The target is the methylated DNA--protein cysteine S-methyltransferase-related PWHR motif protein from Geotalea.

Target sequence, possibly one domain of the protein: MKSPNNYSHIYSIVACIPNGRVATYGQIARLAGIPGGARLVGYALSVLADRSIPWHRVVNARGEISPRSGSVTAGDVQRLRLEEEGVQFDRQGRIVLSRYQWRQQHGARQIA

Starting antibody Fv, with heavy (HC) and light (LC) chains each numbered sequentially: VH: QVQLQESGPGLVKPSETLSLTCAVSGHSITKRDYLGWIRQPPGRGLEWIGSIIVRRRTSTNPSLKSRATISVDTSKNQFSLKLNSVTAADTAVYYCARFDVQTFGFAYWGQGTLVTVSS VL: DIQLTQSPSFLSASVGDRVTIICRASQGIGFGLAWYQQKPGKAPKLLIYAADILHSGVPSRFSGSGSGTEFTLTISSLQPEDFATYYCQQSNDTQFTFGQGTKVEIK

Computed backbone of the complex, before any changes:
Amino acid sequence: MKSPNNYSHIYSIVACIPNGRVATYGQIARLAGIPGGARLVGYALSVLADRSIPWHRVVNARGEISPRSGSVTAGDVQRLRLEEEGVQFDRQGRIVLSRYQWRQQHGARQIA
Amino acid sequence: QVQLQESGPGLVKPSETLSLTCAVSGHSITKRDYLGWIRQPPGRGLEWIGSIIVRRRTSTNPSLKSRATISVDTSKNQFSLKLNSVTAADTAVYYCARFDVQTFGFAYWGQGTLVTVSS
Amino acid sequence: DIQLTQSPSFLSASVGDRVTIICRASQGIGFGLAWYQQKPGKAPKLLIYAADILHSGVPSRFSGSGSGTEFTLTISSLQPEDFATYYCQQSNDTQFTFGQGTKVEIK
Repeated sequence: MKSPNNYSHIYSIVACIPNGRVATYGQIARLAGIPGGARLVGYALSVLADRSIPWHRVVNARGEISPRSGSVTAGDVQRLRLEEEGVQFDRQGRIVLSRYQWRQQHGARQIA
Repeated sequence: QVQLQESGPGLVKPSETLSLTCAVSGHSITKRDYLGWIRQPPGRGLEWIGSIIVRRRTSTNPSLKSRATISVDTSKNQFSLKLNSVTAADTAVYYCARFDVQTFGFAYWGQGTLVTVSS
Repeated sequence: DIQLTQSPSFLSASVGDRVTIICRASQGIGFGLAWYQQKPGKAPKLLIYAADILHSGVPSRFSGSGSGTEFTLTISSLQPEDFATYYCQQSNDTQFTFGQGTKVEIK
């Protein structure tokens, strides 16, 4: 596993998540060519230095916030940023992924 | 432009409750706001009192949390601090502030109001 | 509780000097640190957030660095308007804390 190349690719994919949409860690891993690498995506985001990358738009497979580096404040900020973008959370703190999950164009992966 | 302004009594007697209100203008308070109170005793440093994310989370300084209550009145576009059982040690300039989720910092501050606790 | 300790607590400097202020956290806080400037009789003003990003309108002579437990605020060439007290503040957990402050005075 080559950490620097994988991190750069992960960040470029996360940068493409639109305002008001979310992606799961597994979804980002698959788009980055590392299926099963959801934990690697989580680690890459936890060490992210470029704060212009929309890390707040990445959630777990249940549509829940997983605060990077264990920071409760980062979790609170993540939710507040998503709500500002129009993303709604249910009573259990989950995002309805069928409504908010980023949907790449069909065939976008095939145009590589 | 967002502006914050503290108001309340400048003099409070020991053992009574300090009550302050922050009026917000240029912005309507919503459940997405992250609001706080900070104080500064004369000649001393800044001390965080507490913060509130409307209807979601209230956090207070552990040394004060049994005495401090933060509340929000969205119909008046205001948020408030109550500090019970005050002593002379609670004499300070009190600031209200708004935490900016883009900067992870208090980017908006009121001008501050001095509250003196004196018999 | 996350404690922040600034050093020095006080410094005397001349216009044009390079000034460095250190903030140390009692445990790791990632990049969750902000710097504020406060002039007498005024509210604090946010200078630096996320350890090293200048807030809008802050002069480029100010810079921040660090992560984890040690952070630095630097003023590359001190100006007359920079004589003030500087505070670091962590937001890594919901119980925010400020450093004790560093007063920068005219030599």

All structures and binding outcomes here are computed predictions, and none has been measured.

Problem: What does T94S do in CDR3 of the LC?

Solution: It is expected to make little difference. Serine, like threonine, rests against target V72 and forms a backbone hydrogen bond with target T73, so the methyl group appears dispensable. The parent sequence, meaning the best design so far, takes up only swaps that help, and it stays as it is.

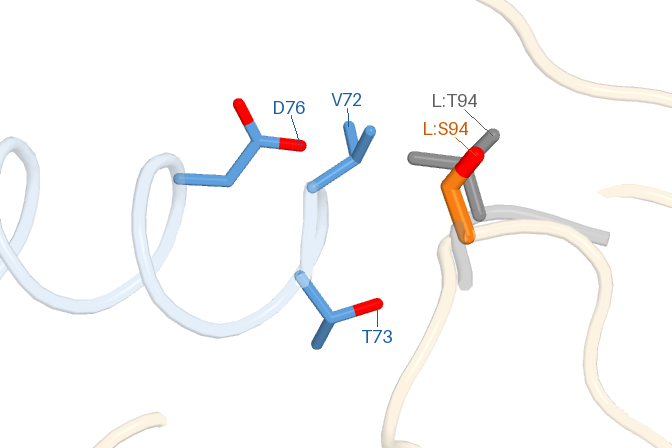
LC T94S near target V72, T73 and D76, with the old side chain gray, the new one orange and target residues blue. Dashes in these pictures mark polar contacts in a single prediction; the description keeps to bonds found in a majority of the models.

Problem: How does V101L fare in CDR3 of the HC?

Solution: The predicted effect is neutral. Leucine keeps valine's packing against target L80 and R81 and also reaches target V77, while HC F99 and LC N92 gain packing on target T73 and S71, respectively. However, the backbone hydrogen bonds from HC positions 101 and 102 to target R81 disappear, which may cancel the gain.

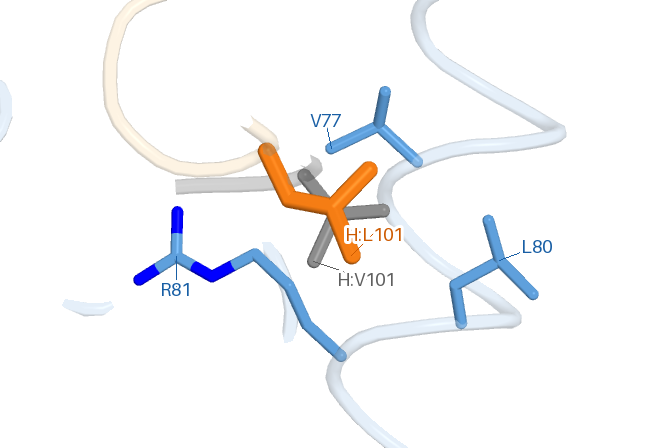
HC V101L with target V77, L80 and R81.

Problem: What follows from Y34G in CDR1 of the HC?

Solution: This swap is expected to hurt badly. Tyrosine lies against L80 on a target helix, whereas the glycine variant cannot be placed on the target with confidence. The ring may cover that hydrophobic side chain or support the neighboring binder loops, and glycine could do neither.

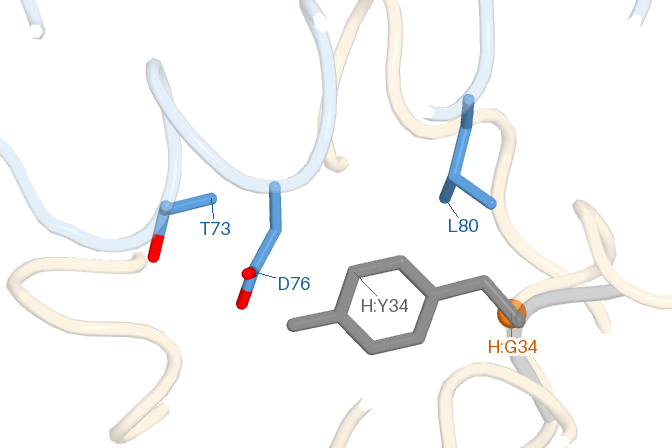
HC Y34G laid onto the parent sequence's pose, with target T73, D76 and L80.

Problem: What does N92Y do in CDR3 of the LC?

Solution: It is expected to help, and it joins the parent sequence. Asparagine offers only a backbone hydrogen bond to target S71. Tyrosine keeps that bond and also settles against target G70 and S71. These small loop residues leave the main chain accessible, which probably suits a broad, flat ring.

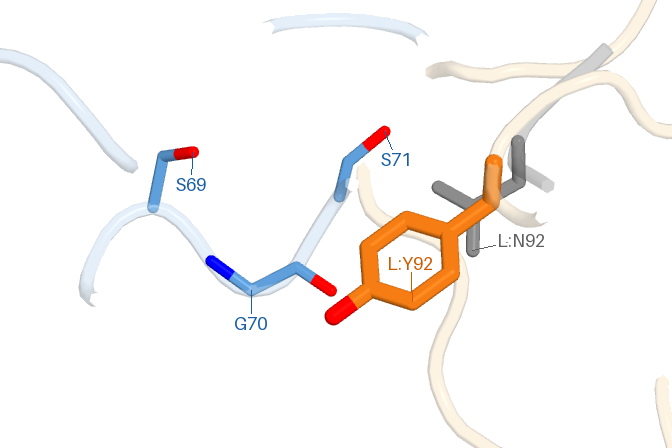
LC N92Y beside target S69, G70 and S71.

Problem: How does F104Y fare in CDR3 of the HC?

Solution: Little change is expected. Phenylalanine touches target W55, T73, A74 and V77, while the more polar tyrosine keeps only V77. Nearby, HC V101 trades its backbone hydrogen bond to target R81 for packing. The original ring's wider contacts seem to contribute little.

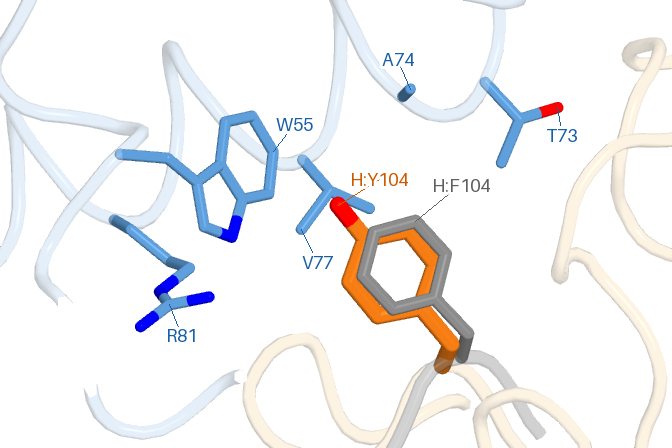
HC F104Y with target W55, T73, A74, V77 and R81.

Problem: What about HC F104I at the same position?

Solution: This swap is expected to help, so the parent sequence now carries LC N92Y + HC F104I. Isoleucine gives up the ring's packing on target W55, T73, A74 and V77 and only grazes target R81. The contacts do not explain the gain, though a smaller, branched side chain might fit the loop better than either aromatic ring.

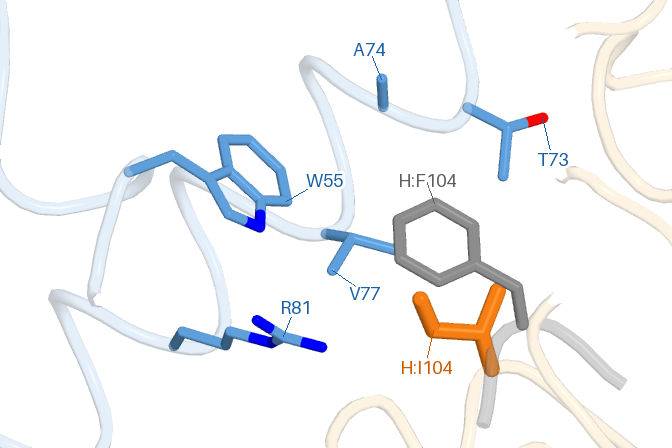
HC F104I with target W55, T73, A74, V77 and R81.

Problem: What happens with F99W in CDR3 of the HC?

Solution: Tryptophan is expected to hurt, so phenylalanine stays. The old ring brushes target V77, and the new one brushes target T73 and V77 without packing firmly. Its extra bulk may crowd the surrounding loops for little return.

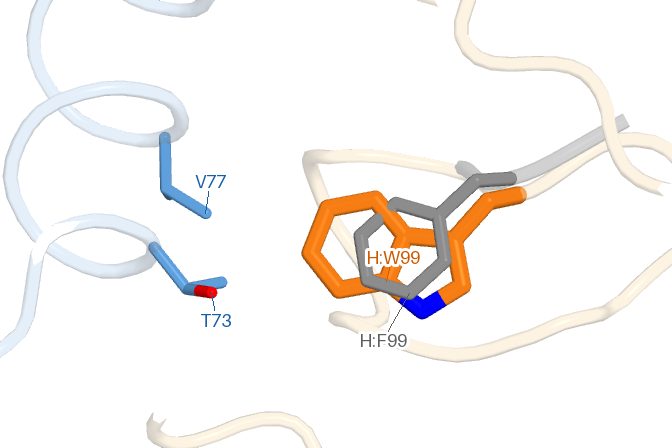
HC F99W near target T73 and V77.

Problem: What is the effect of F96S in CDR3 of the LC?

Solution: It is expected to hurt greatly. In the parent sequence, phenylalanine makes only glancing contact with target T73, and serine holds no lasting contact at all. So small a loss hardly explains the outcome. The ring may instead brace the binding site where the HC and LC meet.

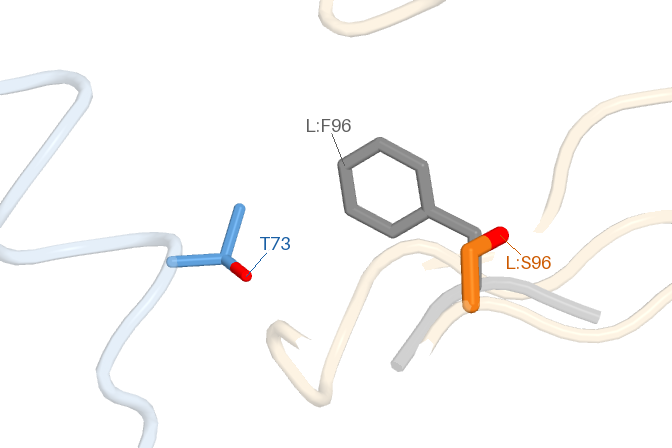
LC F96S beside target T73.

Problem: How does F31H fare in CDR1 of the LC?

Solution: The variant is predicted to match the parent sequence. Histidine lies against target R51 as phenylalanine does, and adds a hydrogen bond to it. Such a bond must compete with water, which may be why it brings no clear benefit.

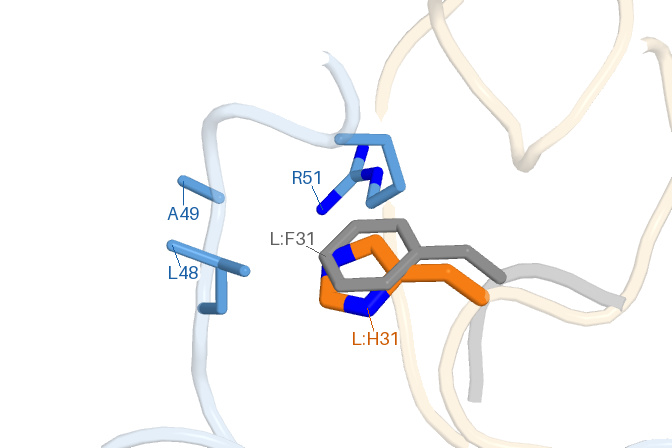
LC F31H with target L48, A49 and R51.

Problem: What does LC F31Y do there?

Solution: It is expected neither to help nor to hurt. Tyrosine preserves the packing on target R51. Aromatic rings generally pair well with arginine's flat guanidinium group, and the added hydroxyl seems to contribute nothing further.

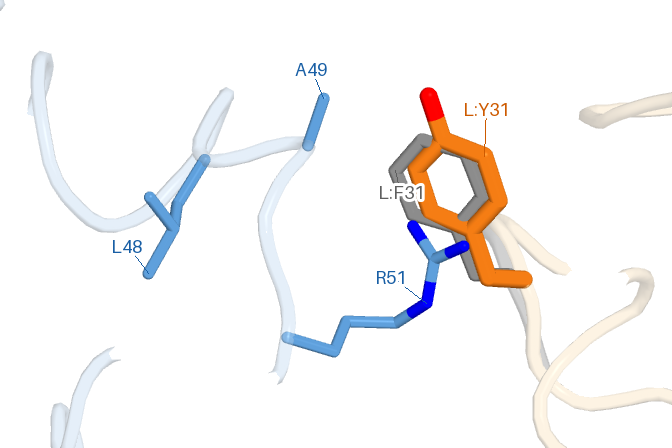
LC F31Y with target L48, A49 and R51.

Problem: And what of LC F31L?

Solution: Again the prediction is about level, and phenylalanine remains. Leucine only skims target R51, where the ring packs against it. Together, the swaps at this position suggest that close aromatic contact with that arginine is optional in this parent sequence.

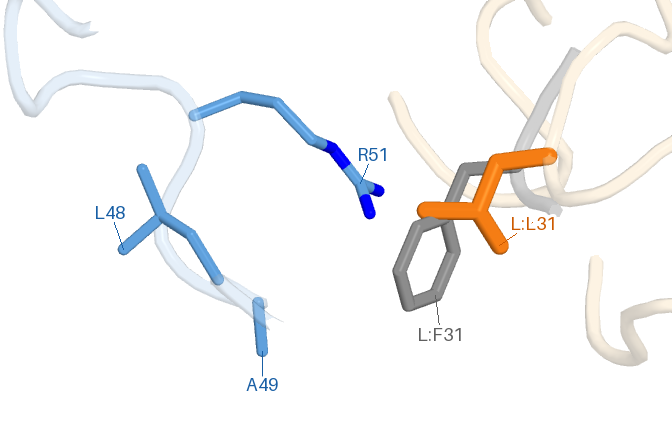
LC F31L with target L48, A49 and R51.

Problem: What happens with Y34E in CDR1 of the HC?

Solution: Glutamate is expected to hurt severely. The tyrosine that rests on target L80 is gone, and no reliable binding arrangement emerges. A carboxylate is a poor partner for leucine, but glycine also fares badly here, so loss of the ring is the likelier shared cause.

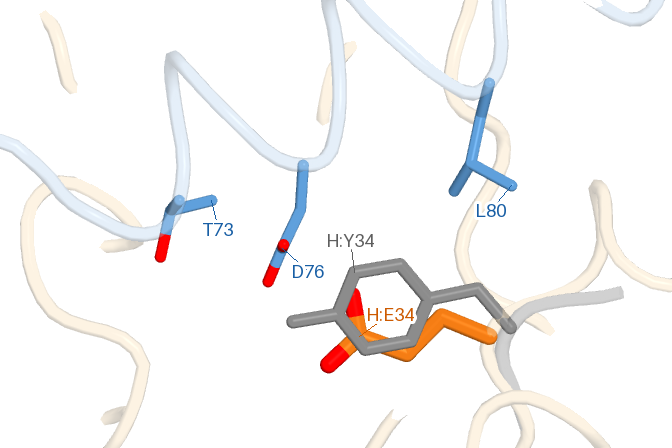
HC Y34E laid onto the parent sequence's pose, with target T73, D76 and L80.

Problem: What does R56Y do in CDR2 of the HC?

Solution: No real change is expected. Arginine forms a salt bridge with target E83 but also lies against the like-charged target R79. Tyrosine keeps the packing on R79 without the attraction or the repulsion. HC R32 may compensate, since it now bridges to target E83 and touches target L80, although it too comes close to target R79.

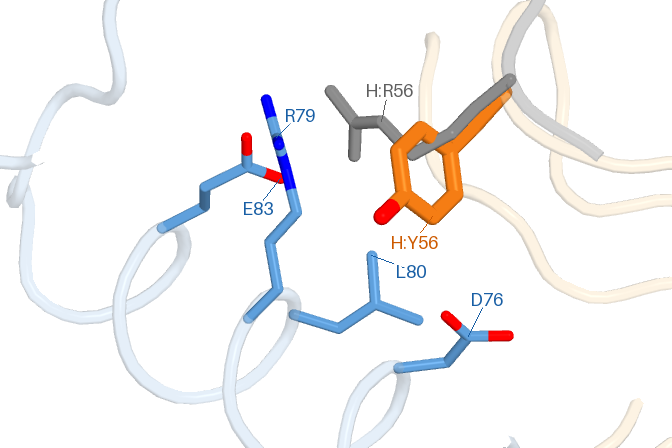
HC R56Y with target D76, R79, L80 and E83.

Problem: How does Y92I fare in CDR3 of the LC?

Solution: This swap is expected to hurt, and tyrosine is retained. Isoleucine preserves the backbone hydrogen bonds to target S71 and T73 and the packing on S71. It loses the hydrogen bond that tyrosine makes to the target S69 backbone in the current parent sequence, and HC Q102 loses its backbone bond to target R81. Tyrosine's reach and hydroxyl therefore seem more useful than hydrophobicity alone.

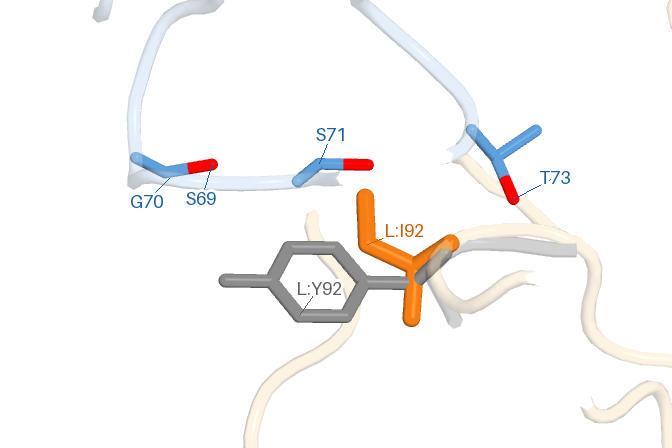
LC Y92I beside target S69, G70, S71 and T73.

Problem: What follows from R56G in CDR2 of the HC?

Solution: The expected effect is neutral. Glycine gives up the salt bridge to target E83 and the packing on target R79, while HC R32 gains contact with target L80. Relief from the repulsion with R79 may offset the losses.

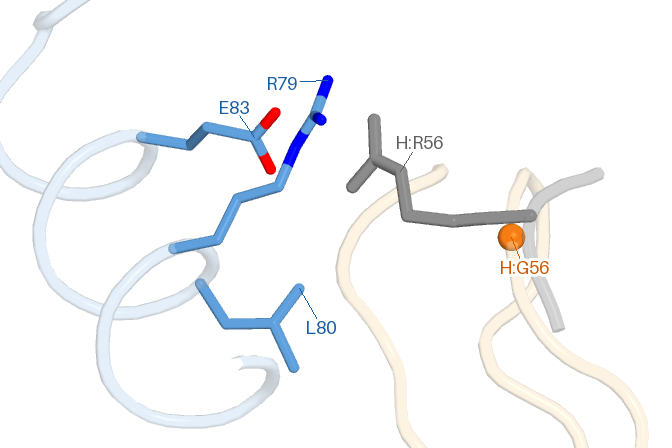
HC R56G near target R79, L80 and E83.

Problem: What about HC R56K?

Solution: Lysine is predicted to do about as well as arginine, which stays. It reproduces the salt bridge to target E83 and the like-charge contact with target R79, and it also touches target L80. HC R32 gains a salt bridge to target E84. With such different side chains faring alike, HC position 56 appears to matter little.

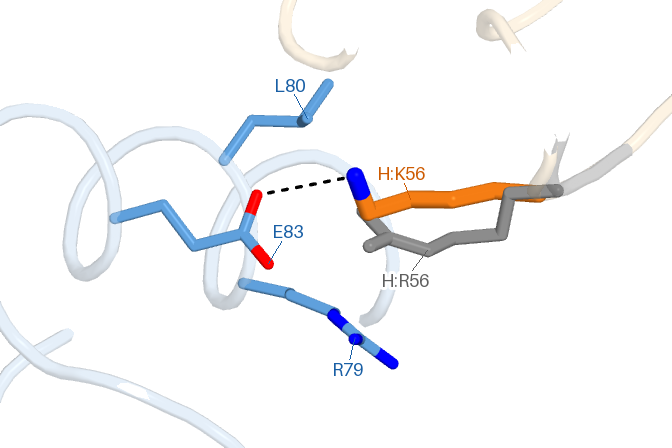
HC R56K near target R79, L80 and E83.

Problem: What is the effect of D52S in CDR2 of the LC?

Solution: Serine is expected to help, and it enters the parent sequence. Aspartate's salt bridge to target R51 gives way to a faint contact with target A49, while LC F31 gains packing on target V47 and L48. The smaller, uncharged residue may let this part of the target settle against the LC, a fit that could be worth more than the charge pair.

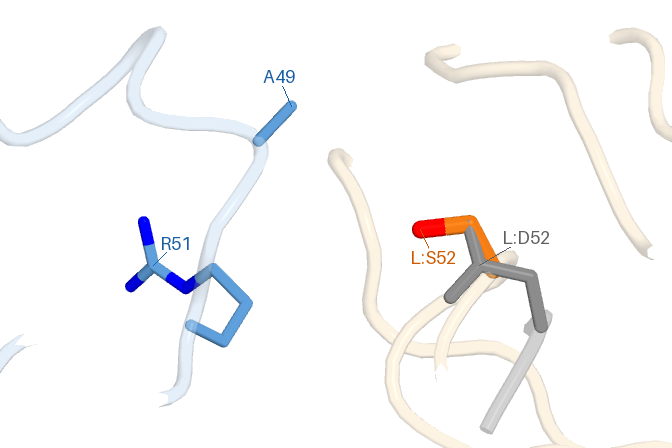
LC D52S with target A49 and R51.

Problem: How does S91V fare in CDR3 of the LC?

Solution: The prediction is essentially unchanged, so serine stays. Both residues make a backbone hydrogen bond with target T73, an interaction that seems indifferent to which of these small side chains is present.

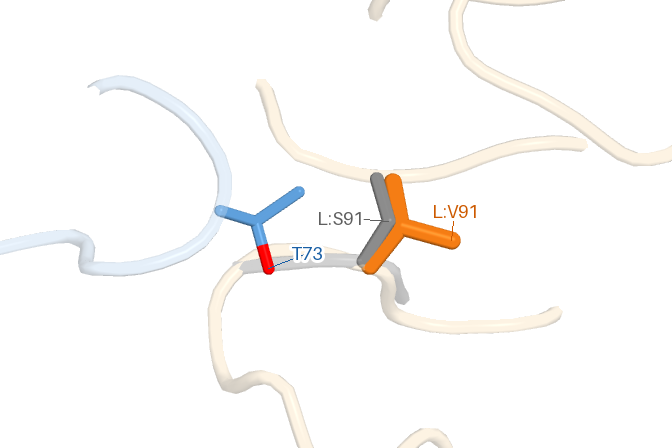
LC S91V beside target T73.

The best design overall is LC N92Y + HC F104I + LC D52S. Together these swaps are expected to help greatly relative to the start, and the interface is modelled with confidence.

Final sequences: VH: QVQLQESGPGLVKPSETLSLTCAVSGHSITKRDYLGWIRQPPGRGLEWIGSIIVRRRTSTNPSLKSRATISVDTSKNQFSLKLNSVTAADTAVYYCARFDVQTIGFAYWGQGTLVTVSS VL: DIQLTQSPSFLSASVGDRVTIICRASQGIGFGLAWYQQKPGKAPKLLIYAASILHSGVPSRFSGSGSGTEFTLTISSLQPEDFATYYCQQSYDTQFTFGQGTKVEIK

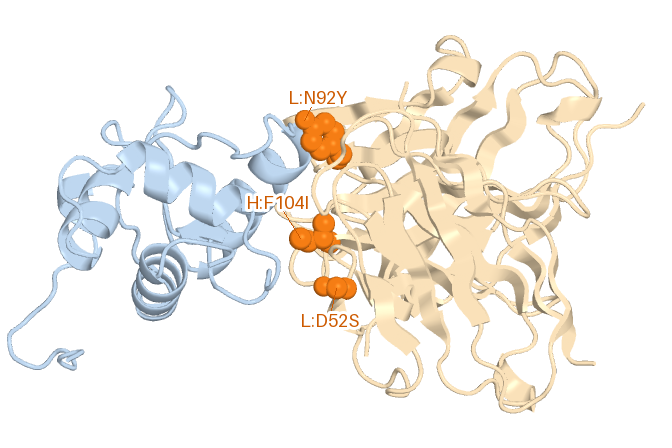
The whole final complex, with the target pale blue, the binder pale orange and the side chains that differ from the start as orange spheres.

The predictions favor a binder whose HC covers target V77 and L80 with aliphatic side chains, here I53, V101 and I104, with isoleucine preferred to either ring tried at 104. Around that patch, HC V101 and Q102 make backbone hydrogen bonds to target R81, HC R57 pairs with target D76, and HC R32 lies against target L80 and E83. HC position 56 accepts varied chemistry.

In the LC, they favor tyrosine at 92 against target S69 and S71, flanked by backbone hydrogen bonds from positions 91 and 93 to target T73. LC F31, A50 and I53 gather around target R51. LC position 31 tolerates other rings or leucine, and neutral serine is preferred to aspartate at LC position 52.

The swaps to avoid, as modelled, are tryptophan at HC position 99, isoleucine at LC position 92 and, above all, small or charged replacements for HC Y34 and serine for LC F96. Those aromatic residues appear important even though neither is a main contact in the final complex.